Client: The target is a DUF4142 domain-containing protein from Flavobacterium, possibly one domain of it: MSPDVTASLDFNSLSSLNESNKKVIDISSIIYKQNKRIPNLDLILKVKEDHQENDRDLKELSKENLIVIPKPFYQLKLNKDSLRNKNSTKYLVKLMIREIDVQIDLLETIKDTTTNADFRSFAAKSSSTLKQNHEDLAMSFNL
The binder is a nanobody, and its starting sequence is: DVQLQASGGGSVQAGGSLRLSCVASQNFDLFTIMGWYRQVPGSQRERVALILDGSTYYAGSVEGRFTISRDNAKNSIYLQMNNLKPEDSAVYYCRAYGEFSYWGQGTQVTVSS

Predicted complex (target, then binder):
């Protein structure tokens, strides 16, 4: 494929996007495991599902464009005092919003700079979904 | 608490240059993505430049005129702004992603015709 795909889709930005997406999936799973009766669990699961869809879409686009994105290798670093706090769910949602904001920045950059129409369409759709995720999480958890 | 301090704004005539600085209260090794944003009153903040592990990205309106850079020894990022236009007038904010998302206070840039 054209070198222009590589120039407009920097490996570092795709790798960071993939890792950040995985972090949201992991954090949403932690929230579910800690308390299955929180009043906004449906929202947490929707956010998780949205990120799972993005994971599948990015994987498919990368294969179609012969881009290799390595598996994310990271340890989720959580503040132990914040996890013991009675507001631990709110702390975890703040971490999710941080990751969502990173993803929005990366996706908007891809949308504005890529010459690949499929990546542009993916970035526009995913950015719109993640902006809604941010708004819904911030509203529901008073952030 | 992480604090970002933006500075270097001011008034300049069109065609001029300014260099913005943003200093972090903590070691920059904690931040993987940093950038500059700008805002005109009544509008939403717009992304101007990002730096991610040495890769840089620019808004189309500033590409070729602005340069973002990072100095880990000084815990700073910079925005070199050349060939300034009146449309570049705004409050400029730095942003960094550590444990959370952090914003600087902003520095005013005013470009006169």
Where does the binder sit?

Consultant: On a mostly helical face of the target. The nanobody's CDR2 reaches target residues Asp10, Asn12 and Ser16: Leu52 packs on Asn12 and Ser16, Ser55 hydrogen-bonds to Asn12, and Tyr57 contacts Asp10 and Thr109. Its CDR3 lies along the helix carrying Tyr91, Lys94, Leu95, Arg98, Asp101, Val102 and Asp105. There Arg95 makes salt bridges with Asp101 and Asp105, Tyr97 makes several contacts, Glu99 hydrogen-bonds to Tyr91, and Phe100 packs on Tyr91, Lys94 and Leu95. From CDR1, Ile33 packs on Val102. Framework residues help too: Tyr37 hydrogen-bonds to Asp105, and Arg47 pairs with Asp112.

Both chains are numbered sequentially, not by an antibody scheme. Every structure and every binding outcome here is computed; nothing has been measured.

Client: Step 1 is S55D/F100W, in CDR2 and CDR3. Would the binder bind better or worse?

Consultant: Worse, apparently, and by a wide margin in the predictions. The parent sequence stays as it is. Ser55 had its hydrogen bond to the target's Asn12, and Phe100 its packing on Tyr91, Lys94 and Leu95; the model cannot place the new pair reliably. Trp is bulkier than Phe and may not fit that patch, but the two mutations are not separated.

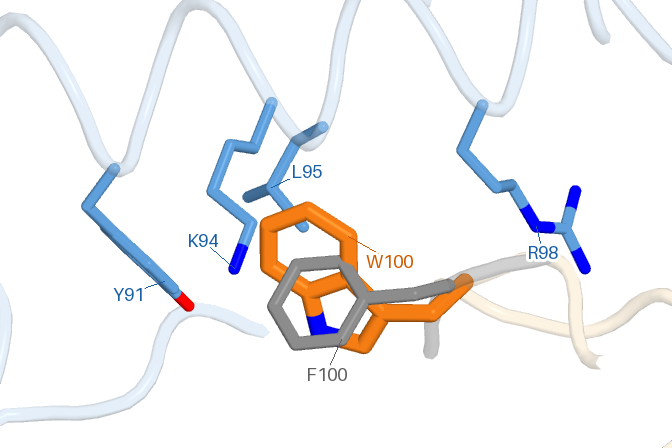
Close-up of F100W near target residues Tyr91, Lys94, Leu95 and Arg98, with the old side chain in gray, the new one in orange and the target in blue. Throughout, dashed lines are the polar contacts of just the one model drawn; some don't hold up in repeat predictions, and the text doesn't count them.

Client: Step 2 stays in CDR3. Is the Y97Q/F100E version a better binder than the parent sequence?

Consultant: No, it's predicted to be a much poorer binder, so the parent sequence is kept. Tyr97 packs on the target's Arg98, Asp101 and Val102 and its side chain hydrogen-bonds to Asp105 and to the backbone of Asp101. With Gln97 and Glu100, no dependable placement emerges. Both mutations remove an aromatic ring, which probably costs packing.

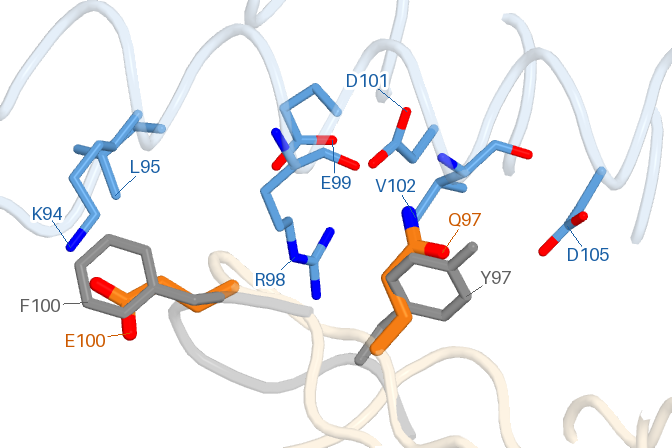
Close-up of Y97Q and F100E near target residues Arg98, Asp101, Val102 and Asp105.

Client: How would you describe the impact of Y57K/S101W, step 3, on binding?

Consultant: Negative, most likely, and strongly so; the parent sequence is unchanged. Tyr57, at the end of CDR2, packs on the target's Asp10 and Thr109 and hydrogen-bonds to Asp10. Ser101, late in CDR3, only grazes Arg98. The variant's predicted position is unreliable. Lys could in principle attract Asp10, but it has no ring to pack there, which may matter more. Trp101 could equally be the problem.

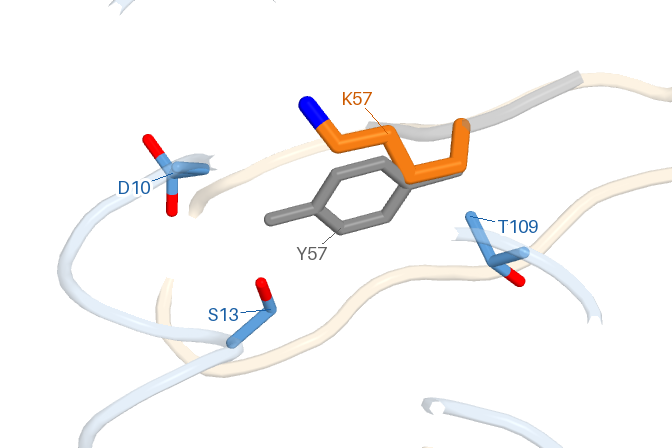
Close-up of Y57K near target residues Asp10, Ser13 and Thr109.

Client: Step 4 is broader: I33M/L50G/L52V/Y58F. Better or worse than the parent sequence?

Consultant: Worse than the reference, by a large predicted margin, and nothing is carried forward. Ile33 packs on the target's Val102 and Leu52 on Asn12 and Ser16, while Leu50 lightly touches Asp105 and Thr109. Tyr58 has no lasting contact. The prediction loses its grip on the pose. Gly50 and Val52 are smaller than the leucines they replace, so lost greasy surface is a plausible cause, though four mutations came together.

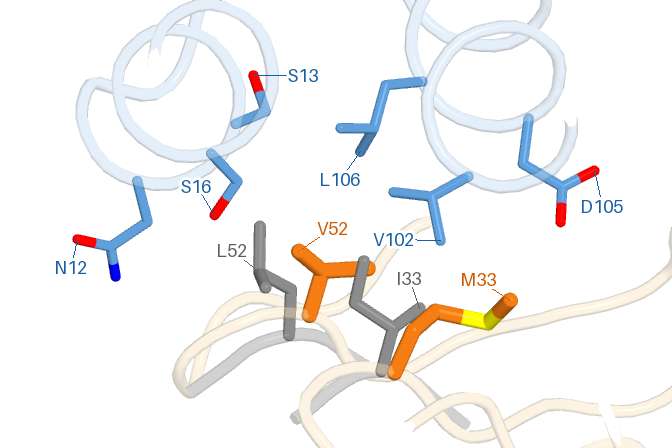
Close-up of I33M and L52V near target residues Asn12, Ser16, Val102 and Leu106.

Client: Step 5 is gentler: L52I/S101A. Does it make the binder stick better to the target?

Consultant: No, binding is predicted to stay roughly where it was, and the parent sequence remains. Ile52 leaves Asn12 and Ser16 and packs on the target's Leu106 instead. Ala101 still makes only glancing contact, with Arg98 and Asp101. Elsewhere, Ser55 loses its bond to Asn12 and Arg95 its salt bridge with Asp105. Those losses might suggest a drop, so the contacts don't fully explain the level result.

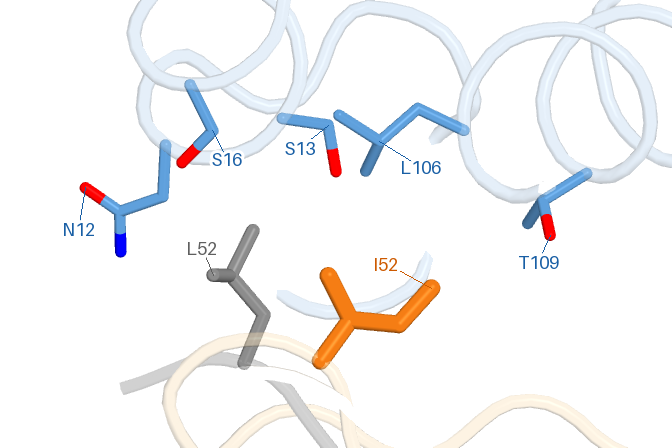
Close-up of L52I near target residues Asn12, Ser16, Leu106 and Thr109.

Client: Step 6 moves to CDR1 with F31N/T32N. Up, down, or flat?

Consultant: Up, according to the predictions, and both mutations join the parent sequence. Position 31 has no lasting target contact before or after. Thr32 only brushed the target's Arg98, whereas Asn32 packs on Val102. Around them, the binder's Asp29 gains a salt bridge with Arg98, and Ile33 trades Val102 for Asp105 and Leu106. Leu52 gives up Ser16. The new pairing of opposite charges may help, but the contacts don't show which mutation matters.

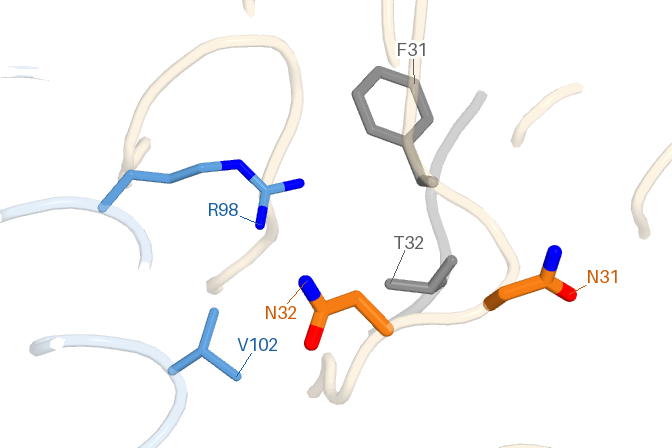
Close-up of F31N and T32N near target residues Arg98 and Val102.

Client: Step 7 builds on that with L30G/D53I. Would this bind better or worse?

Consultant: Better, as predicted, and the parent sequence now includes both. Position 30 touches nothing steadily either way. In CDR2, Asp53 merely skimmed the target's Asn12, while Ile53 packs on it, perhaps because it offers a larger greasy surface. Arg47 and Leu50 now pack on Asp105, and Arg95 packs on Asp101. Some of the previous gains disappear: Asp29's salt bridge, Asn32's packing on Val102 and Ile33's on Asp105.

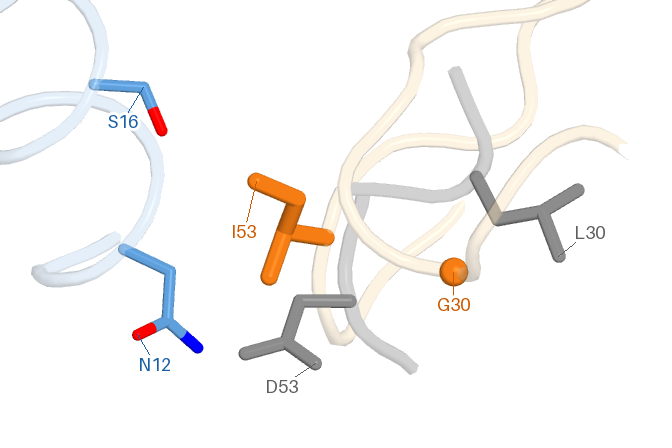
Close-up of L30G and D53I near target residues Asn12 and Ser16.

Client: Step 8 returns to positions 52 and 101 with L52I/S101D. Is it the better binder?

Consultant: No, a far poorer one by prediction, so the parent sequence holds. Leu52 currently packs on the target's Thr109, and the binder's Ser101 hydrogen-bonds to the target's Asp101. The variant has no trustworthy pose. L52I was tolerated alongside S101A in step 5, so suspicion falls on S101D, which would set one acid against another. The parent sequence has changed since then, so that remains an inference.

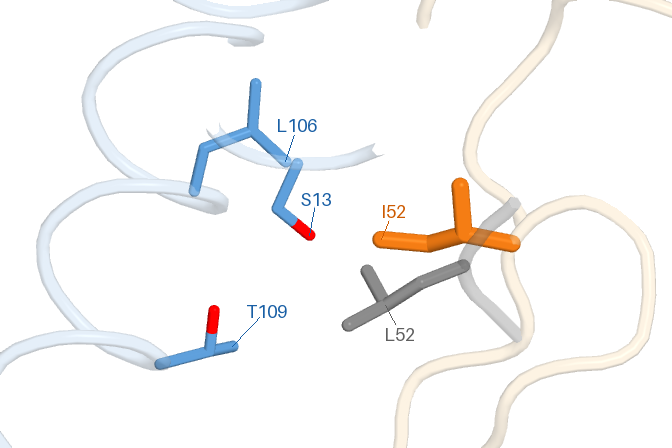
Close-up of L52I near target residues Ser13, Leu106 and Thr109.

Client: How would you describe the impact of step 9, Y57Q/R95N?

Consultant: Negative, most likely, with a large predicted loss; neither mutation is kept. Tyr57 now packs on the target's Thr109, Asp112 and Thr113 and hydrogen-bonds to Asp112. Arg95, at the start of CDR3, packs on Asp101 and forms a salt bridge with it. With both replaced, the modelled complex is uncertain. Asn is neutral, so it cannot keep that charge pairing, but Gln57 also gives up a ring.

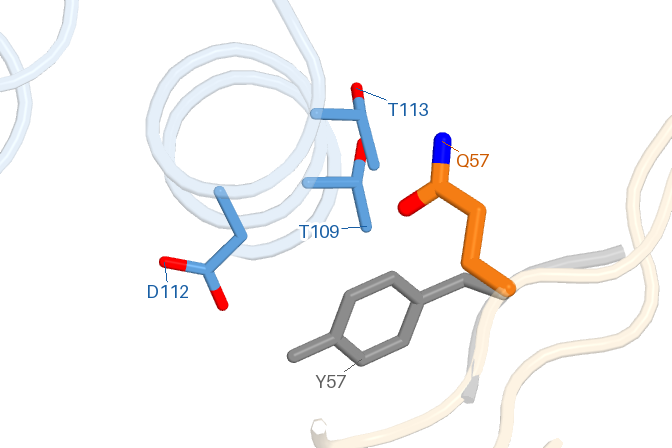
Close-up of Y57Q near target residues Thr109, Asp112 and Thr113.

Client: Step 10 is F28I/I33L/I53G/S101G. Better or worse than the parent sequence?

Consultant: Worse than the reference, and predicted to be far worse, so the parent sequence stands. Phe28 has no steady target contact. Ile33 packs on the target's Leu106, Ile53 on Asn12, and Ser101 hydrogen-bonds to Asp101. No convincing arrangement is predicted for the variant. Gly has no side chain to replace what Ile53 and Ser101 supply, which may be the cost, though four mutations are mixed here.

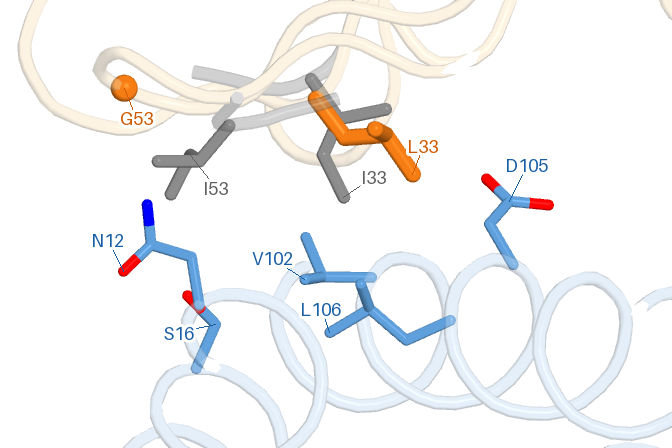
Close-up of I33L and I53G near target residues Asn12, Val102, Asp105 and Leu106.

Client: Step 11 is S55Y/Y97S. Does it improve binding?

Consultant: No, it's predicted to make binding much worse, and the parent sequence is retained. Ser55 hydrogen-bonds to the target's Asp10. Tyr97 packs on Arg98, Asp101 and Val102, with hydrogen bonds to Asp105 and the Asp101 backbone. The model finds no stable answer for the variant. Ser97 is polar but far smaller than Tyr, so it likely cannot cover the same surface; Tyr55's share is unknown.

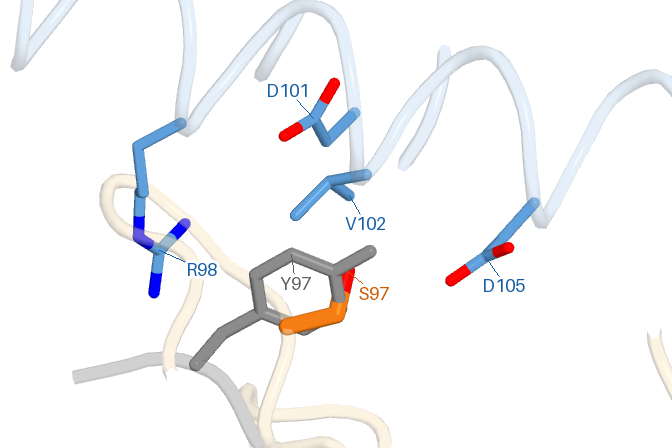
Close-up of Y97S near target residues Arg98, Asp101, Val102 and Asp105.

Client: Step 12 is F28I/I33L/G54D/Y57F. Up, down, or flat?

Consultant: Up, in the predictions, and all four enter the parent sequence. Leu33 packs on the target's Val102, Asp105 and Leu106, where Ile33 had only Leu106. Asp54 hydrogen-bonds to Asn12, which Gly54 barely met. Phe57 loses Tyr's bond to Asp112 but packs on Asp10 and Thr109, so the ring may matter more than the hydroxyl. Ile28 still touches nothing steadily. Arg95 regains its salt bridge with Asp105, while Ser101 loses its bond to Asp101. F28I and I33L were also in step 10, so they are less likely to have caused that failure.

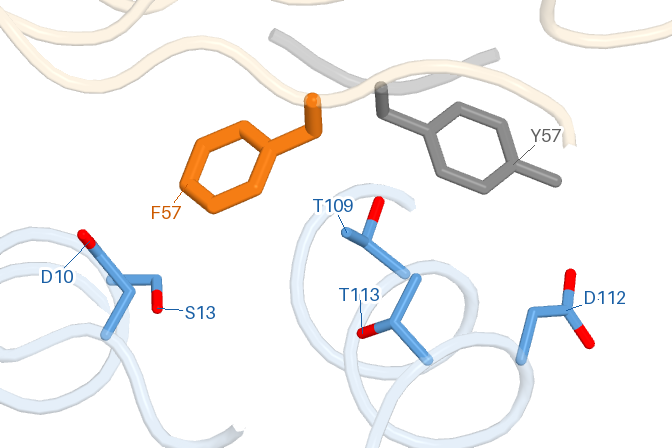
Close-up of Y57F near target residues Asp10, Thr109, Asp112 and Thr113.

Client: Step 13 puts two prolines into CDR2: L52P/F57P. Better or worse?

Consultant: Worse, apparently, with a large predicted drop, so Leu52 and Phe57 stay. Pro52 loses the packing on the target's Asn12, and Pro57 keeps Thr109 but not Asp10. Leu33 also lets go of Val102 and Asp105, and Asp54 ends up near the like-charged Asp10. Arg47 gains a salt bridge with Asp112, evidently not enough to compensate. Pro is smaller than Phe and has no aromatic ring, which probably weakens the packing.

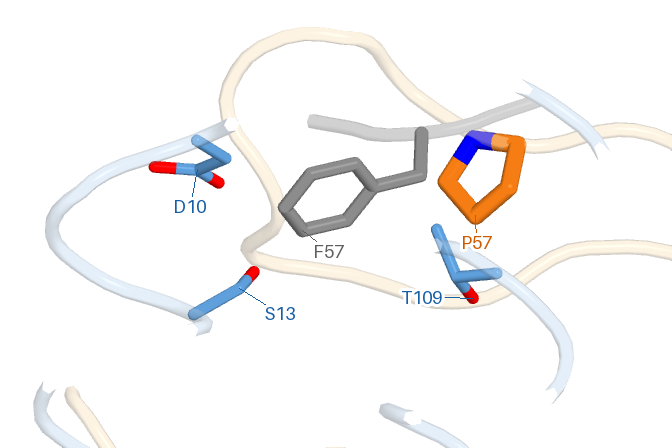
Close-up of F57P near target residues Asp10, Ser13 and Thr109.

Client: Is step 14, D54Y/S101W, a better binder than the parent sequence?

Consultant: No, it's a much poorer binder by prediction, and the parent sequence is unaltered. Asp54 hydrogen-bonds to the target's Asn12, and Ser101 sits lightly against Arg98 and Asp101. The variant cannot be positioned with confidence. Trp is much larger than Ser and may crowd that spot; it also appeared in step 3's failure, each time with a partner mutation.

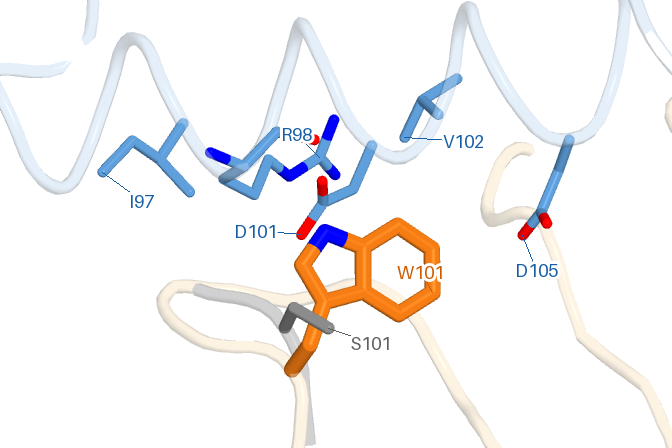
Close-up of S101W near target residues Arg98, Asp101, Val102 and Asp105.

Client: How would you describe the impact of step 15, Y97H/E99W?

Consultant: Negative, most likely, and heavily so; the parent sequence keeps Tyr97 and Glu99. The predicted pose shifts. His97 packs only on the target's Asp105, and Trp99 packs on Arg98 in place of Glu99's hydrogen bond to Tyr91. Leu33 loses Val102 and Asp105, and Tyr37 loses its bond to Asp105. New contacts by Arg47 with Asp112 and by Leu52 with Leu9 and Asn12 don't make up for this. His has a ring, but a smaller one than Tyr, which may be too little here.

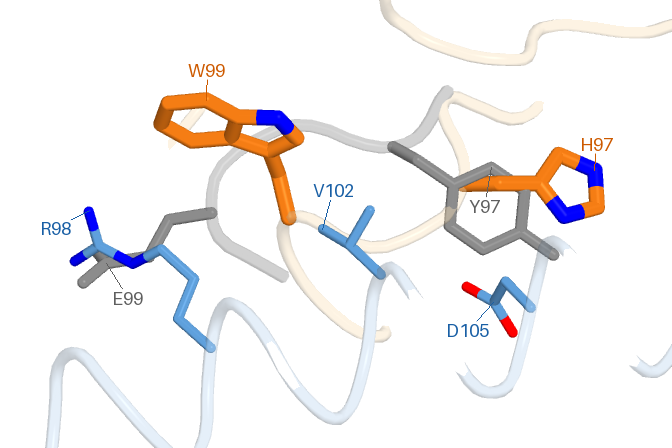
Close-up of Y97H and E99W near target residues Arg98, Val102 and Asp105.

Client: Step 16 is L52F/Y97V. Better or worse than the parent sequence?

Consultant: Worse than the reference, far worse as predicted, and nothing changes in the parent sequence. Leu52 packs on the target's Asn12, and Tyr97 has its full set of contacts with Arg98, Asp101, Val102 and Asp105. The variant's placement is too doubtful to read. Val97 has neither a ring nor a polar group, so it probably cannot stand in for Tyr. Phe52 may contribute as well.

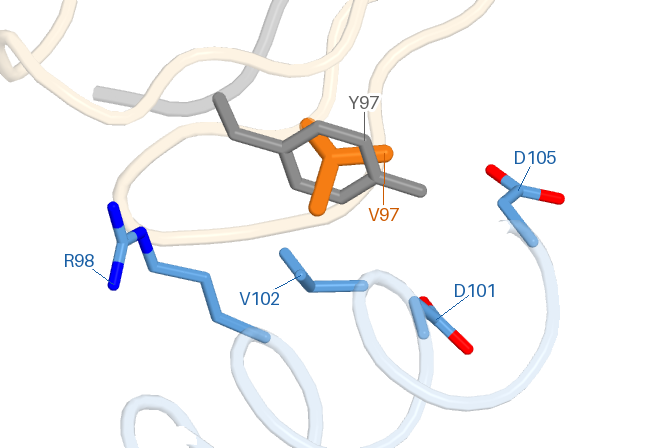
Close-up of Y97V near target residues Arg98, Asp101, Val102 and Asp105.

Client: Step 17 is N32G/L33I, in CDR1. Does it make the binder stick better?

Consultant: No, it's predicted to make binding much worse, so Asn32 and Leu33 remain. Gly32 loses even the slight touch on the target's Arg98, and Ile33 keeps Leu106 but not Val102 or Asp105. Further away, Ile53 drops Asn12, Ser55 drops Asp10, and Tyr97 loses its backbone hydrogen bond to Arg98. Ser101 regains a bond to Asp101. Ile33 served in earlier parent sequences, so it is not ruinous by itself, and the contacts don't fully account for so large a fall.

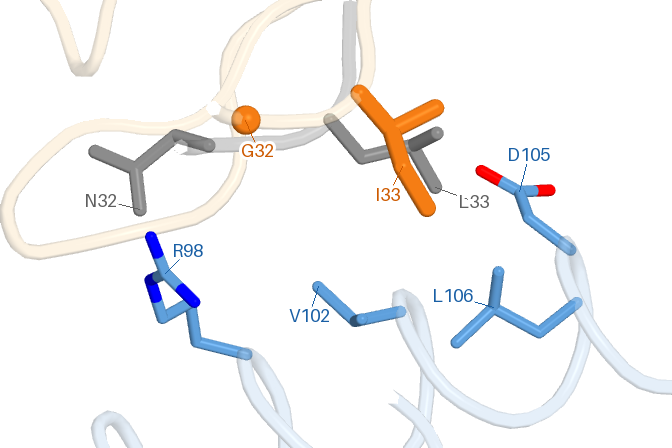
Close-up of N32G and L33I near target residues Arg98, Val102, Asp105 and Leu106.

Client: Which sequence comes out best overall?

Consultant: The one from step 12, predicted to bind far better than the start. It carries F28I, L30G, F31N, T32N, I33L, D53I, G54D and Y57F: DVQLQASGGGSVQAGGSLRLSCVASQNIDGNNLMGWYRQVPGSQRERVALILIDSTFYAGSVEGRFTISRDNAKNSIYLQMNNLKPEDSAVYYCRAYGEFSYWGQGTQVTVSS

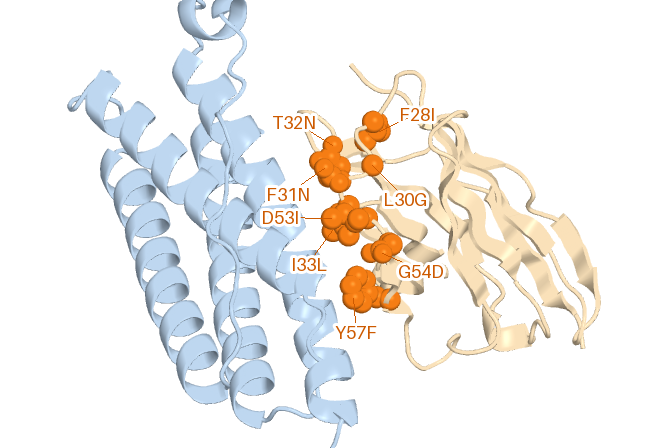
The whole final complex, with the target in pale blue, the binder in pale orange and the side chains that differ from the start as orange spheres.

Client: What does this target want from a binder?

Consultant: The predictions favor an aromatic, partly polar CDR3. Tyr97 is the clearest case: Gln, Ser, His and Val all coincide with large losses, though always beside another mutation. Keep Phe100 against Tyr91, Lys94 and Leu95; Trp and Glu both fail in company. Arg95 suits the acidic pair Asp101 and Asp105, and its one replacement, Asn, fails alongside Y57Q.

In CDR2, position 57 favors an aromatic residue: Tyr and Phe work, while Lys, Gln and Pro sit in failed variants. Ile53 and Asp54 both serve Asn12, one by packing and the other by hydrogen bonding. Leu at 52 is the safest choice, since Ile gives mixed results. Small Ser55 can hydrogen-bond to Asp10 and Asn12; Asp and Tyr there appear only in failures.

In CDR1, Leu33 reaches more of Val102, Asp105 and Leu106 than Ile does. In the framework, Tyr37 and Arg47 both engage Asp105, though neither was varied.

Avoid Trp at 101, and be wary of adding an acid there, opposite the target's Asp101. Most mutations were tested in groups, so these are leads to test singly, not settled rules.